Q: The target is a DUF6950 domain-containing protein: MTLSKGPALAAWLDRAVDTPRAWGRHDCTLWPADWVVACGHDDPAVDWRGRYRTALGAARLAGRAGGLQALWQGGAEAAGLSTVARPRVGDVGLLPMATRWVGPRLSGLVGAICIGGGEWAVVTQDGLWLGRASPVQAWRTAWRTR

The starting antibody Fv, numbered sequentially along each chain, is: VH: QVQLQESGPGLVKPSETLSLTCTVSGFSFSSSPVHWVRQAPGKGLEWLGVILNERNILYNTPFTSRLTISVDTSKNQFSLKLSSVTAADTAVYYCARFLFSGLAHWGQGTLVTVSS VL: EIVLTQSPDFQSVTPKEKVTITCRASQSIDYLFHWYQQKPDQSPKLLIKHISTLQSGIPSRFSGSGSGTDFTLTINSLEAEDAATYYCQQALYSQFTFGQGTKLEIK

In silico complex, binder last:
């Protein structure tokens, strides 16, 4: 492995820029989890990966966990991620977003990757949404891959 | 091989609207970011904006009131309109591709002169 | 807005010399920082992406370095074909800014 975290994230983002959401494979909850794995952590999505193929299925899973924030908190803890108050490039988090941009709401939240400067990337039906946002919760990703 | 080709009128009168098209060819086209960059004669490069898709367009702040960028995906064509032009808008206009990994693909550029 | 200031604006250089071009940013830049080469009457060409990664097809005599607000493009053994104008670029905060350019000419 020859890339540092910044360049690796840039390549990750470019691959996703024009890739539409596909629930259960490439969506606002799994894409950030896949990035956490790419950073070298255990998979934070073990409790929901492969368990849904639709927006309704995702919402039902999150609901049974007490909401998307509860689901992610449990997964992040299991993957060894620490919460952070001030996100850095490559951290993951949950953003409040309107459903018309990202489809049906998952408790009013979507998963996202921090790209720097207070900006975040979210998988949507049209590819990536990029913009400034304040997460309700965020977790630190380490760079462990070589 | 991906190619980008800018086209436009070459000459535009002051106060009118400059309209340009960037056509992308050379592979199976999917939605992909396209930037517009210009260069006044003898001057440096100036970024104008980028379109990620029909609903996600970013503009350089000084141009937000005059600049419109759009795409017609059925024709693989990207458009730029710049209203109320002056001599200061005389430049070579480029379209270019990619977002997070730099501008790796550029068109050949098209000169637009704003003159009476 | 992030302003990029290159130094020098112009440099007349001898083949085989080491050439250094600097770019100073008005605010700290993470990783979205690139260098471009533009020869007369040609479109710009991406040389280096993400501060230090050579774009495919770029000769190894080119290198980039830096962090924070200070960035450097180095040409380790100048060739005559390297006579061009060089631009730095930052792509932070959904705004993209170019430096004013550095023109290299061969003596």
């Amino acid at each position: 492995m020859t890339l540092s975290k910044g360049p690796a994230l840039a390549a990750w983002l470019d691959r996703a820029v024009d890739t539409p959401r596909a629930w259960g494979r490439h969506d606002c909850t799994l894409w950030p989890a896949d990035w956490v794995v790419a950073c070298g952590h255990d998979d934070p999505a073990v409790d929901w990966r492969g368990r849904y193929r639709t927006a309704l299925g995702a919402a039902r899973l999150a609901g049974r966990a007490g909401g998307l924030q509860a689901l992610w908190q449990g997964g992040a803890e299991a993957a060894g991620l620490s919460t952070v108050a001030r996100p850095r490039v490559g951290d993951v988090g949950l953003l409040p977003m309107a459903t018309r941009w990202v489809g049906p709401r998952l408790s009013g939240l979507v998963g996202a990757i921090c790209i720097g400067g207070g900006e975040w990337a979210v998988v949507t039906q049209d590819g990536l949404w990029l913009g400034r946002a304040s997460p309700v919760q965020a977790w630190r990703t380490a760079w462990r891959t070589r | 091989q991906v190619q980008l080709q800018e086209s436009g009128p070459g000459l535009v009168k002051p106060s009118e609207t400059l309209s340009l098209t960037c056509t992308v060819s050379g592979f199976s086209f999917s939605s992909s970011p396209v930037h517009w960059v210009r260069q006044a004669p003898g001057k440096g490069l100036e970024w104008l904006g980028v379109i990620l898709n029909e609903r996600n367009i970013l503009y350089n702040t000084p141009f937000t009131s005059r600049l419109t960028i759009s795409v017609d995906t059925s024709k693989n064509q990207f458009s730029l309109k710049l209203s109320s032009v002056t001599a200061a808008d005389t430049a070579v206009y480029y379209c270019a591709r990619f977002l997070f990994s730099g501008l790796a693909h550029w068109g050949q550029g098209t000169l637009v002169t704003v003159s009476s | 807005e992030i302003v990029l200031t290159q130094s020098p604006d112009f440099q007349s250089v001898t083949p085989k010399e080491k050439v250094t071009i600097t770019c100073r940013a008005s605010q700290s830049i993470d990783y979205l920082f690139h260098w471009y080469q533009q020869k007369p009457d040609q479109s710009p060409k991406l040389l280096i992406k993400h501060i230090s990664t050579l774009q495919s097809g770029i000769p190894s005599r080119f290198s980039g370095s830096g962090s924070g607000t200070d960035f450097t493009l180095t040409i380790n053994s100048l060739e005559a074909e390297d006579a061009a104008t060089y631009y730095c670029q930052q792509a932070l905060y959904s705004q993209f800014t170019f430096g004013q350019g550095t023109k290299l000419e061969i003596k």

A: All structures and binding effects here are computed rather than measured, and may be mistaken.

Q: What comes of the first trial, heavy-chain Asn53 to Lys and Arg55 to Asp in CDR-H2?

A: It ranks about the same, so the starting design remains the current lead. Lys53 trades a hydrogen bond to the backbone of target Asp126 for one to that of Leu128. Asp55 loses arginine's salt bridge with target Asp126 and only grazes Arg100, while heavy-chain Leu99 gains contact with target Leu130. Gains and losses may cancel.

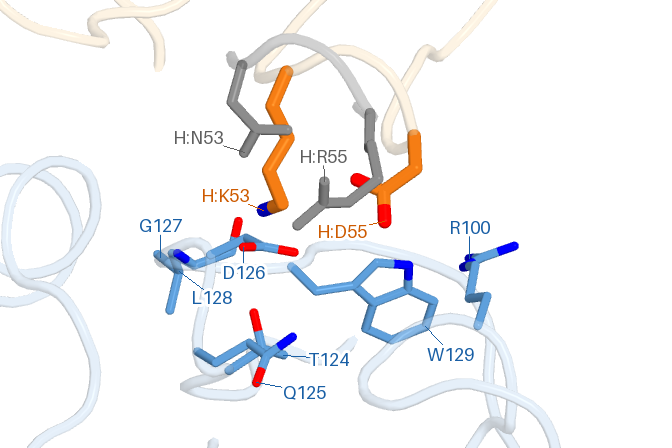
Heavy-chain Asn53 to Lys and Arg55 to Asp near target Arg100, Asp126 and Leu128, with old side chains gray, new ones orange and target residues blue. These views use one predicted model apiece and draw its polar contacts as dashes; the discussion ignores those that don't recur across predictions.

Q: What about light-chain Thr53 to Glu in CDR-L2 and Tyr93 to Phe in CDR-L3?

A: Predicted affinity increases, and both replacements enter the current lead. Tyr93 lies against target Gly117, whereas Phe93, lacking the hydroxyl, meets hydrophobic Leu130 and hydrogen-bonds through its backbone to Glu119. Glu53 brushes target Leu3 and Pro7, where threonine has no lasting contact. Heavy-chain Asn56 also gains a bond to the target's Leu130 backbone. Neither replacement can be credited alone.

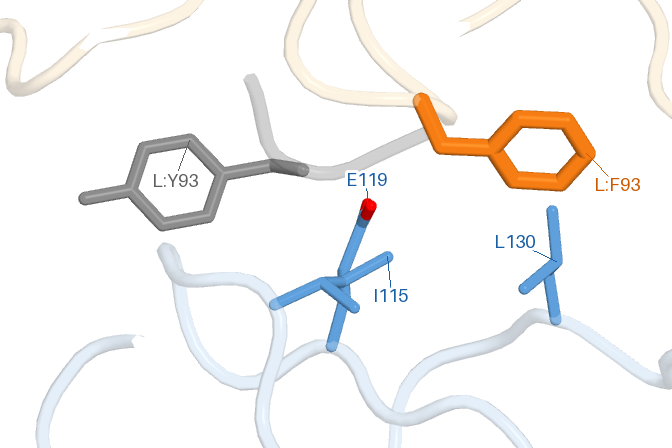
Light-chain Tyr93 to Phe near target Glu119 and Leu130, with the old binder laid onto the new pose.

Q: And heavy-chain Asn56 to Trp in CDR-H2, with light-chain Tyr31 to Trp in CDR-L1?

A: The ranking hardly moves, and neither is kept. Like tyrosine, Trp31 covers target Gly6, Ala10 and Val89 and hydrogen-bonds to the Ile115 backbone, and it also reaches Leu9 and Leu13. Trp56 rests on target Trp101, giving up Trp129 and the bond to Leu130.

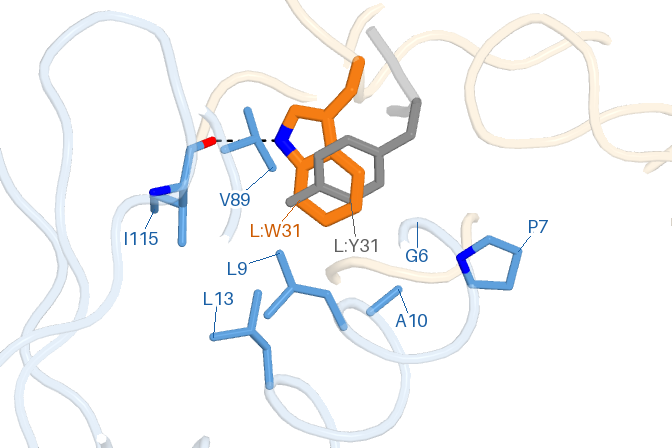
Light-chain Tyr31 to Trp among target Leu9, Ala10, Leu13, Val89 and Ile115.

Q: How does heavy-chain Ser101 to Asn in CDR-H3 fare with light-chain Ser94 to Tyr in CDR-L3?

A: The pair ranks worse than the current lead. Each serine holds a target carboxylate through both backbone and side chain, Ser101 at Asp14 and Ser94 at Glu119. Asn101 loses the backbone bond, Tyr94 merely leans on Glu119, and heavy-chain Phe100 loses target Ile115. Small hydroxyl side chains probably fit these acids better, though either replacement could carry the cost.

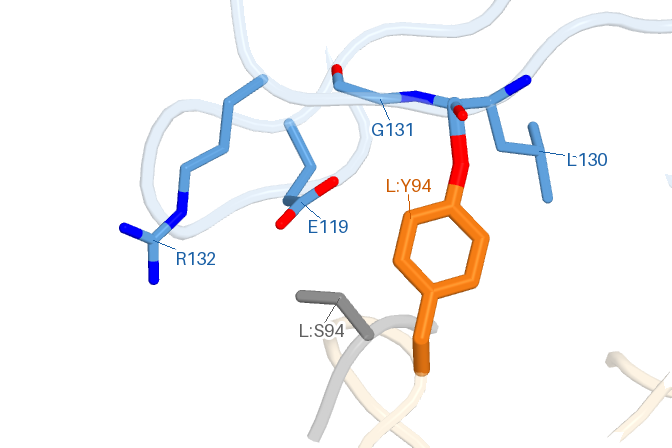
Light-chain Ser94 to Tyr beside target Glu119 and Arg132.

Q: What happens with heavy-chain Leu52 to Glu in CDR-H2 and light-chain Tyr31 to Gln?

A: Predicted affinity decreases sharply. Leu52's hydrophobic contact with target Leu130 gives way to a negative charge near Glu119, which probably repels it. Gln31 abandons tyrosine's contacts for target Ser4 and Pro7. The whole pose shifts, rearranging several heavy-chain contacts.

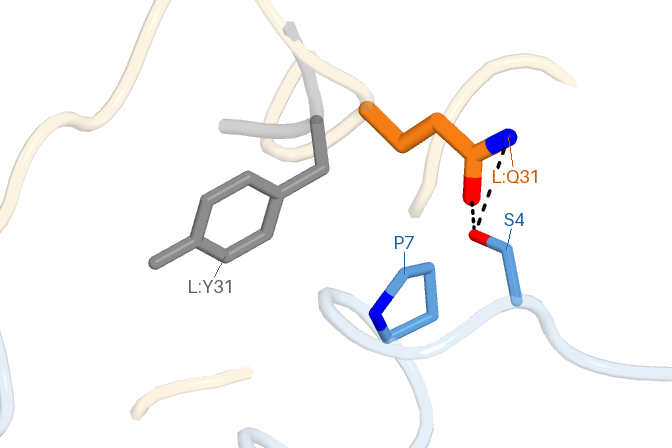
Light-chain Tyr31 to Gln near target Ser4 and Pro7, with the old binder laid onto the new pose.

Q: And heavy-chain Ser31 to Glu in CDR-H1, with light-chain Tyr31 to Val?

A: This ranks far worse. At heavy-chain position 31, either residue only skims target Asp18. Light-chain Val31 touches target Gly6 and Pro7 but loses Ala10, Val89 and the Ile115 hydrogen bond. Heavy-chain Phe100 and light-chain Phe93 lose packing too. Valine, short and without a side-chain donor, is the likelier cause.

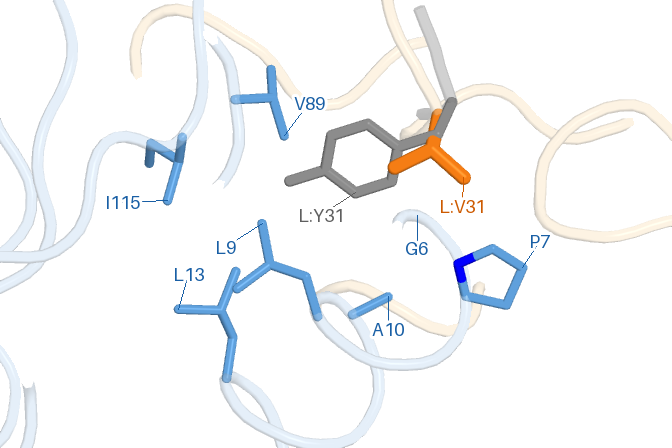
Light-chain Tyr31 to Val near target Gly6, Pro7, Val89 and Ile115.

Q: What does heavy-chain Leu52 to Tyr do alone?

A: Predicted affinity is about unchanged, so leucine stays. Both side chains lie against target Leu130, suggesting that either nonpolar surface serves. Heavy-chain Asn56 and light-chain Phe93 lose their contacts with Leu130 at no evident net cost.

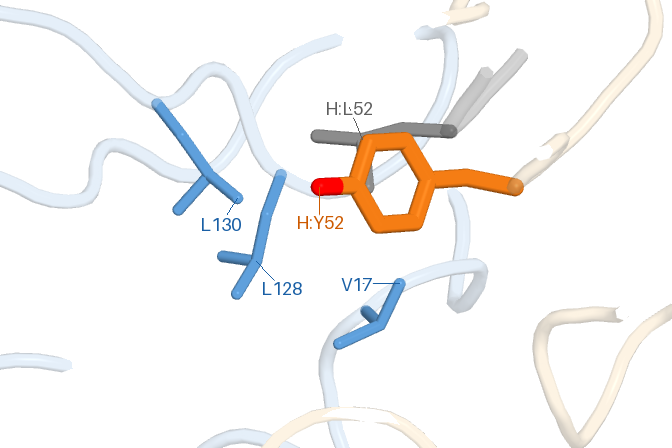
Heavy-chain Leu52 to Tyr near target Val17, Leu128 and Leu130.

Q: How about heavy-chain Phe100 to Met in CDR-H3 and light-chain Phe96 to Ser in CDR-L3?

A: The design ranks better and becomes the current lead. Flexible Met100 keeps phenylalanine's packing against target Ala10, Leu13 and Asp14 on the helix, and its backbone bond to Asp14, but loses Ile115 and Leu130. Light-chain position 96 has no stable target contact before or after. The contacts do not explain the gain.

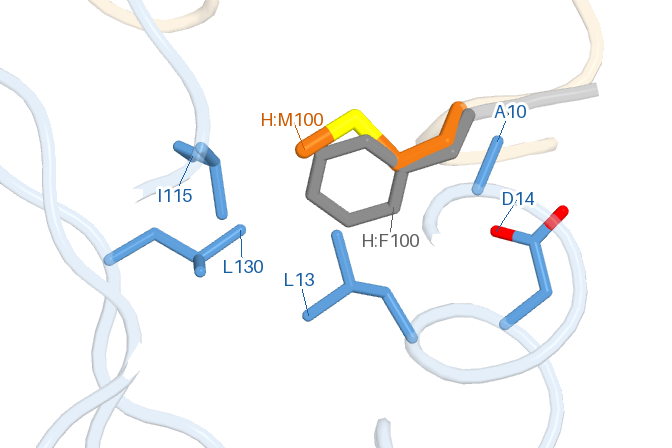
Heavy-chain Phe100 to Met among target Ala10, Leu13, Asp14, Ile115 and Leu130.

Q: What follows from heavy-chain Ser101 to Arg with light-chain Tyr31 to His?

A: There is a large decrease in predicted affinity. Arg101 keeps the backbone bond to target Asp14 and adds a salt bridge with Asp18, but loses serine's side-chain bond. Of tyrosine's target partners, His31 retains only Gly6, and light-chain Leu92 loses target Glu119. Histidine's smaller ring may fall short of the site.

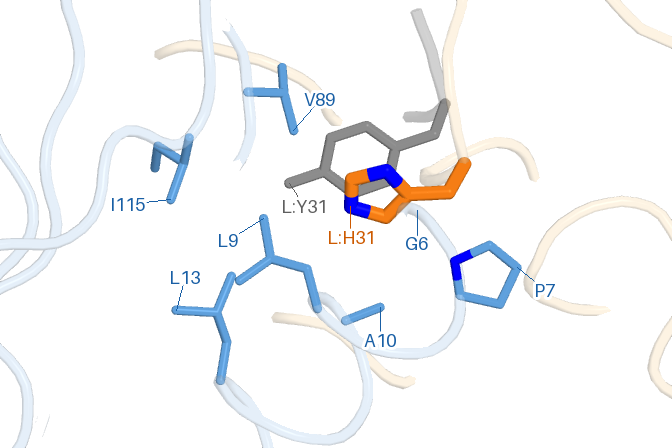
Light-chain Tyr31 to His near target Gly6, Ala10, Val89 and Ile115.

Q: And light-chain Tyr31 to Gln by itself?

A: It ranks far worse. Glutamine hydrogen-bonds to target Ser4 and touches Gly6 and Pro7, leaving Ala10, Val89 and the Ile115 backbone. This trial isolates the position, and suggests that it needs a large ring able to carry a hydrogen-bond donor to Ile115, as tyrosine and tryptophan both do.

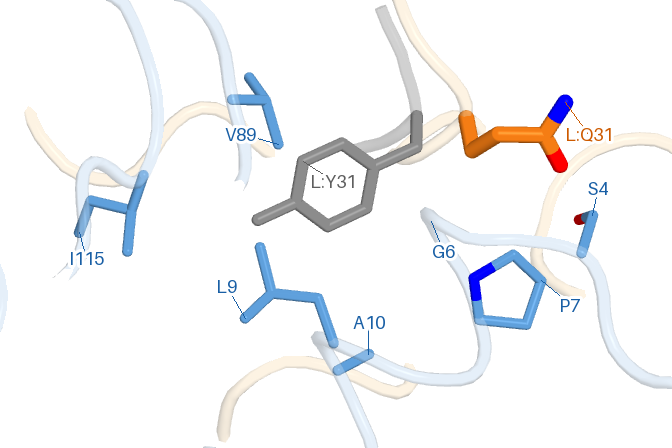
Light-chain Tyr31 to Gln near target Ser4, Pro7, Val89 and Ile115.

Q: What is the effect of heavy-chain Asn56 to Lys?

A: Predicted affinity decreases greatly. Asparagine sits against target Trp129 and bonds to the Leu130 backbone, while lysine scarcely reaches Arg132. Despite new contacts elsewhere, heavy-chain Leu52 loses target Leu130 and heavy-chain Arg55 loses its salt bridge. Since the Trp56 variant gives up asparagine's contacts without falling, the trouble may be positive charge near Arg132 or the disturbed loop.

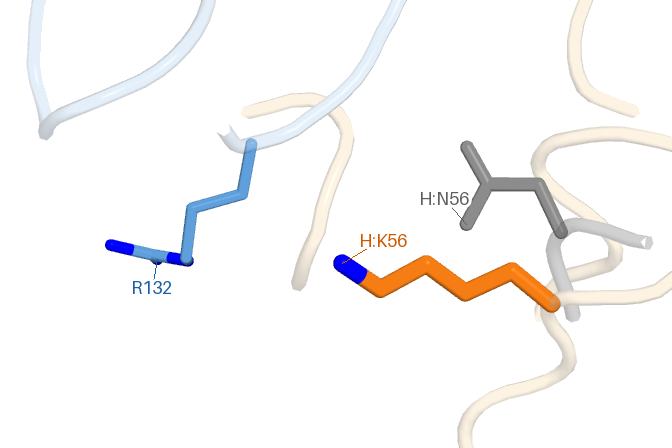
Heavy-chain Asn56 to Lys near target Arg132, with the old binder laid onto the new pose.

Q: And heavy-chain Asn56 to Tyr together with light-chain Tyr31 to Gln?

A: That ranks far worse than the current lead. The variant cannot be placed reliably on the target, so its contacts are unknown. Gln31 is very costly alone, which leaves Tyr56 impossible to judge.

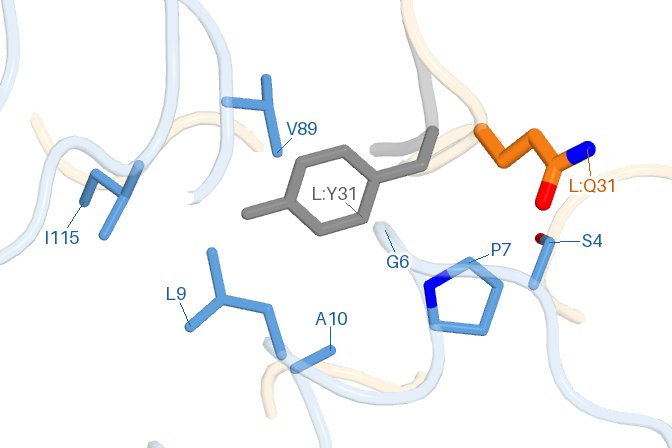
Light-chain Tyr31 to Gln near target Gly6, Val89 and Ile115, with the variant laid onto the earlier design's pose.

Q: How do light-chain His50 to Ile in CDR-L2 and Phe93 to Gln compare?

A: They rank about level with the current lead and are not kept. Ile50 covers target Pro7 and Ala10 as histidine does. Gln93 preserves the packing against target Leu130 and the backbone bond to Glu119. Neither position seems to require a ring.

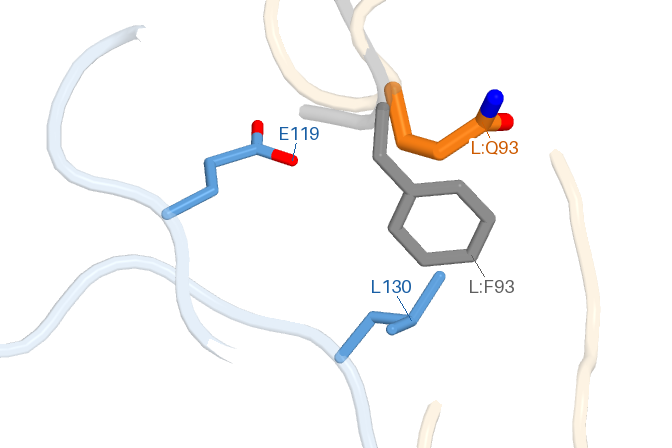
Light-chain Phe93 to Gln beside target Glu119 and Leu130.

Q: What about heavy-chain Leu99 to Arg in CDR-H3?

A: Predicted affinity increases, and Arg99 joins the current lead. Leucine touches target Leu130, whereas arginine lies along Asp14 and forms a salt bridge with Asp18. A long, positive side chain appears to suit this acidic face of the helix.

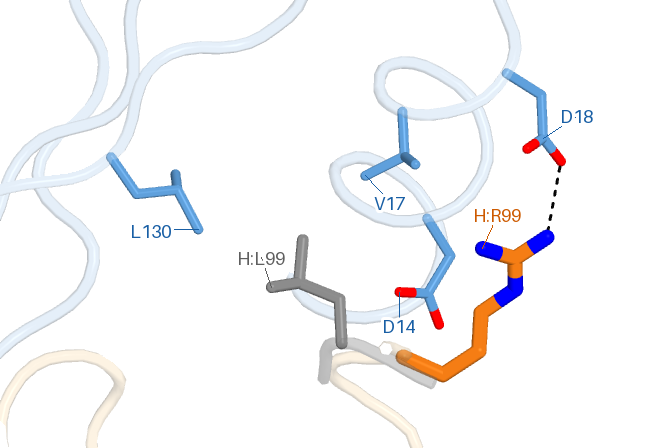
Heavy-chain Leu99 to Arg near target Asp14, Asp18 and Leu130.

Q: And heavy-chain Arg55 to His?

A: The ranking is essentially unchanged, and arginine stays. Histidine still touches target Asp126, without the salt bridge, and meets Arg100 instead of Trp101. As in the Asp55 variant, that bridge looks dispensable.

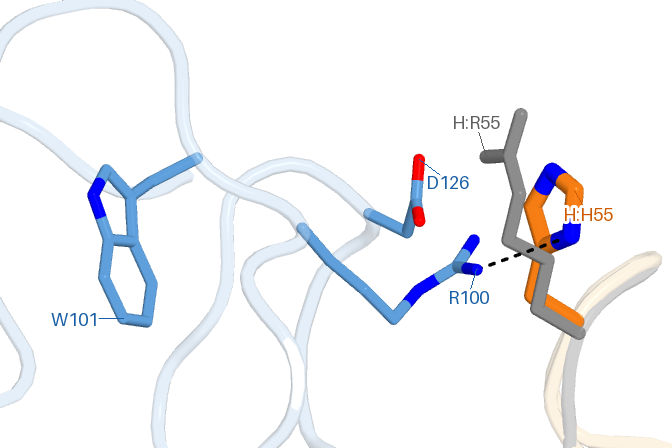
Heavy-chain Arg55 to His near target Arg100, Trp101 and Asp126.

Q: What do heavy-chain Leu52 to Tyr and Asn56 to Gln do together?

A: They rank worse and are dropped. Tyr52 still meets target Leu130, and Gln56 keeps asparagine's contacts while adding target Trp101. These contacts offer no clear reason, though two enlarged neighbours might crowd the loop.

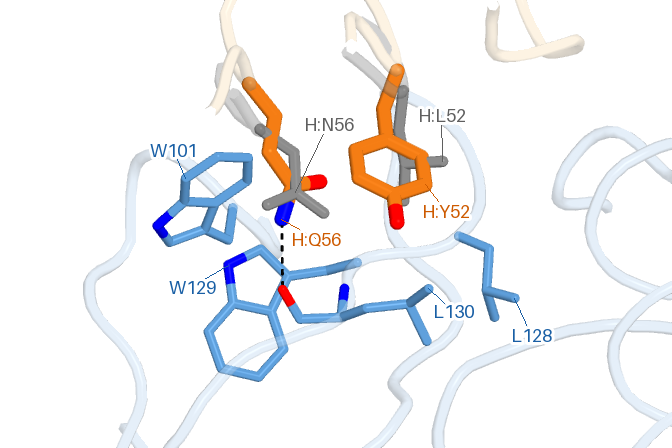
Heavy-chain Leu52 to Tyr and Asn56 to Gln near target Trp101, Trp129 and Leu130.

Q: Which design ranks best overall?

A: The one with heavy-chain Leu99 to Arg and Phe100 to Met, plus light-chain Thr53 to Glu, Tyr93 to Phe and Phe96 to Ser. It ranks far better than the start, with a confidently predicted interface: VH: QVQLQESGPGLVKPSETLSLTCTVSGFSFSSSPVHWVRQAPGKGLEWLGVILNERNILYNTPFTSRLTISVDTSKNQFSLKLSSVTAADTAVYYCARFRMSGLAHWGQGTLVTVSS VL: EIVLTQSPDFQSVTPKEKVTITCRASQSIDYLFHWYQQKPDQSPKLLIKHISELQSGIPSRFSGSGSGTDFTLTINSLEAEDAATYYCQQALFSQSTFGQGTKLEIK

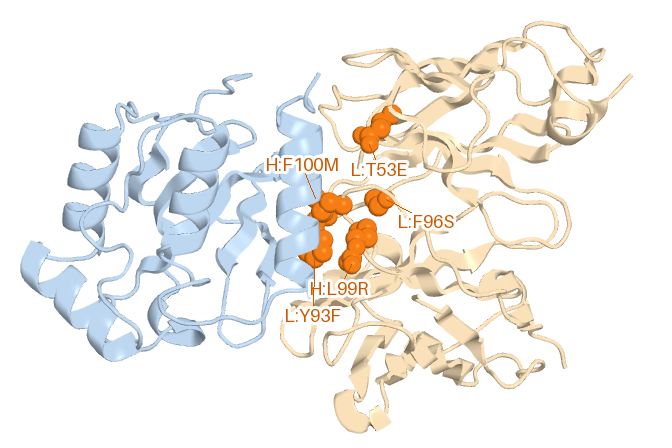
The final complex, with the target pale blue, the binder pale orange and side chains that differ from the start as orange spheres.

Q: What does this target want from a binder?

A: The predictions favor a large aromatic hydrogen-bond donor at light-chain 31, spanning target Gly6, Ala10 and Val89 to reach the Ile115 backbone. Along the target helix, they favor heavy-chain Arg99 against Asp14 and Asp18, and a hydrophobic heavy-chain 100 against Ala10 and Leu13. Serines at heavy-chain 101 and light-chain 94 appear to suit target Asp14 and Glu119. Near target Trp129 and Leu130, they favor nonpolar surface at heavy-chain 52 and a neutral residue such as asparagine at 56. Heavy-chain 55 and light-chain 50 and 93 seem more tolerant.

The clearest things to avoid are glutamine at light-chain 31 and lysine at heavy-chain 56. Paired replacements also argue against other smaller residues at light-chain 31, an acid at heavy-chain 52, and enlarging both serines, or heavy-chain 52 and 56, at once.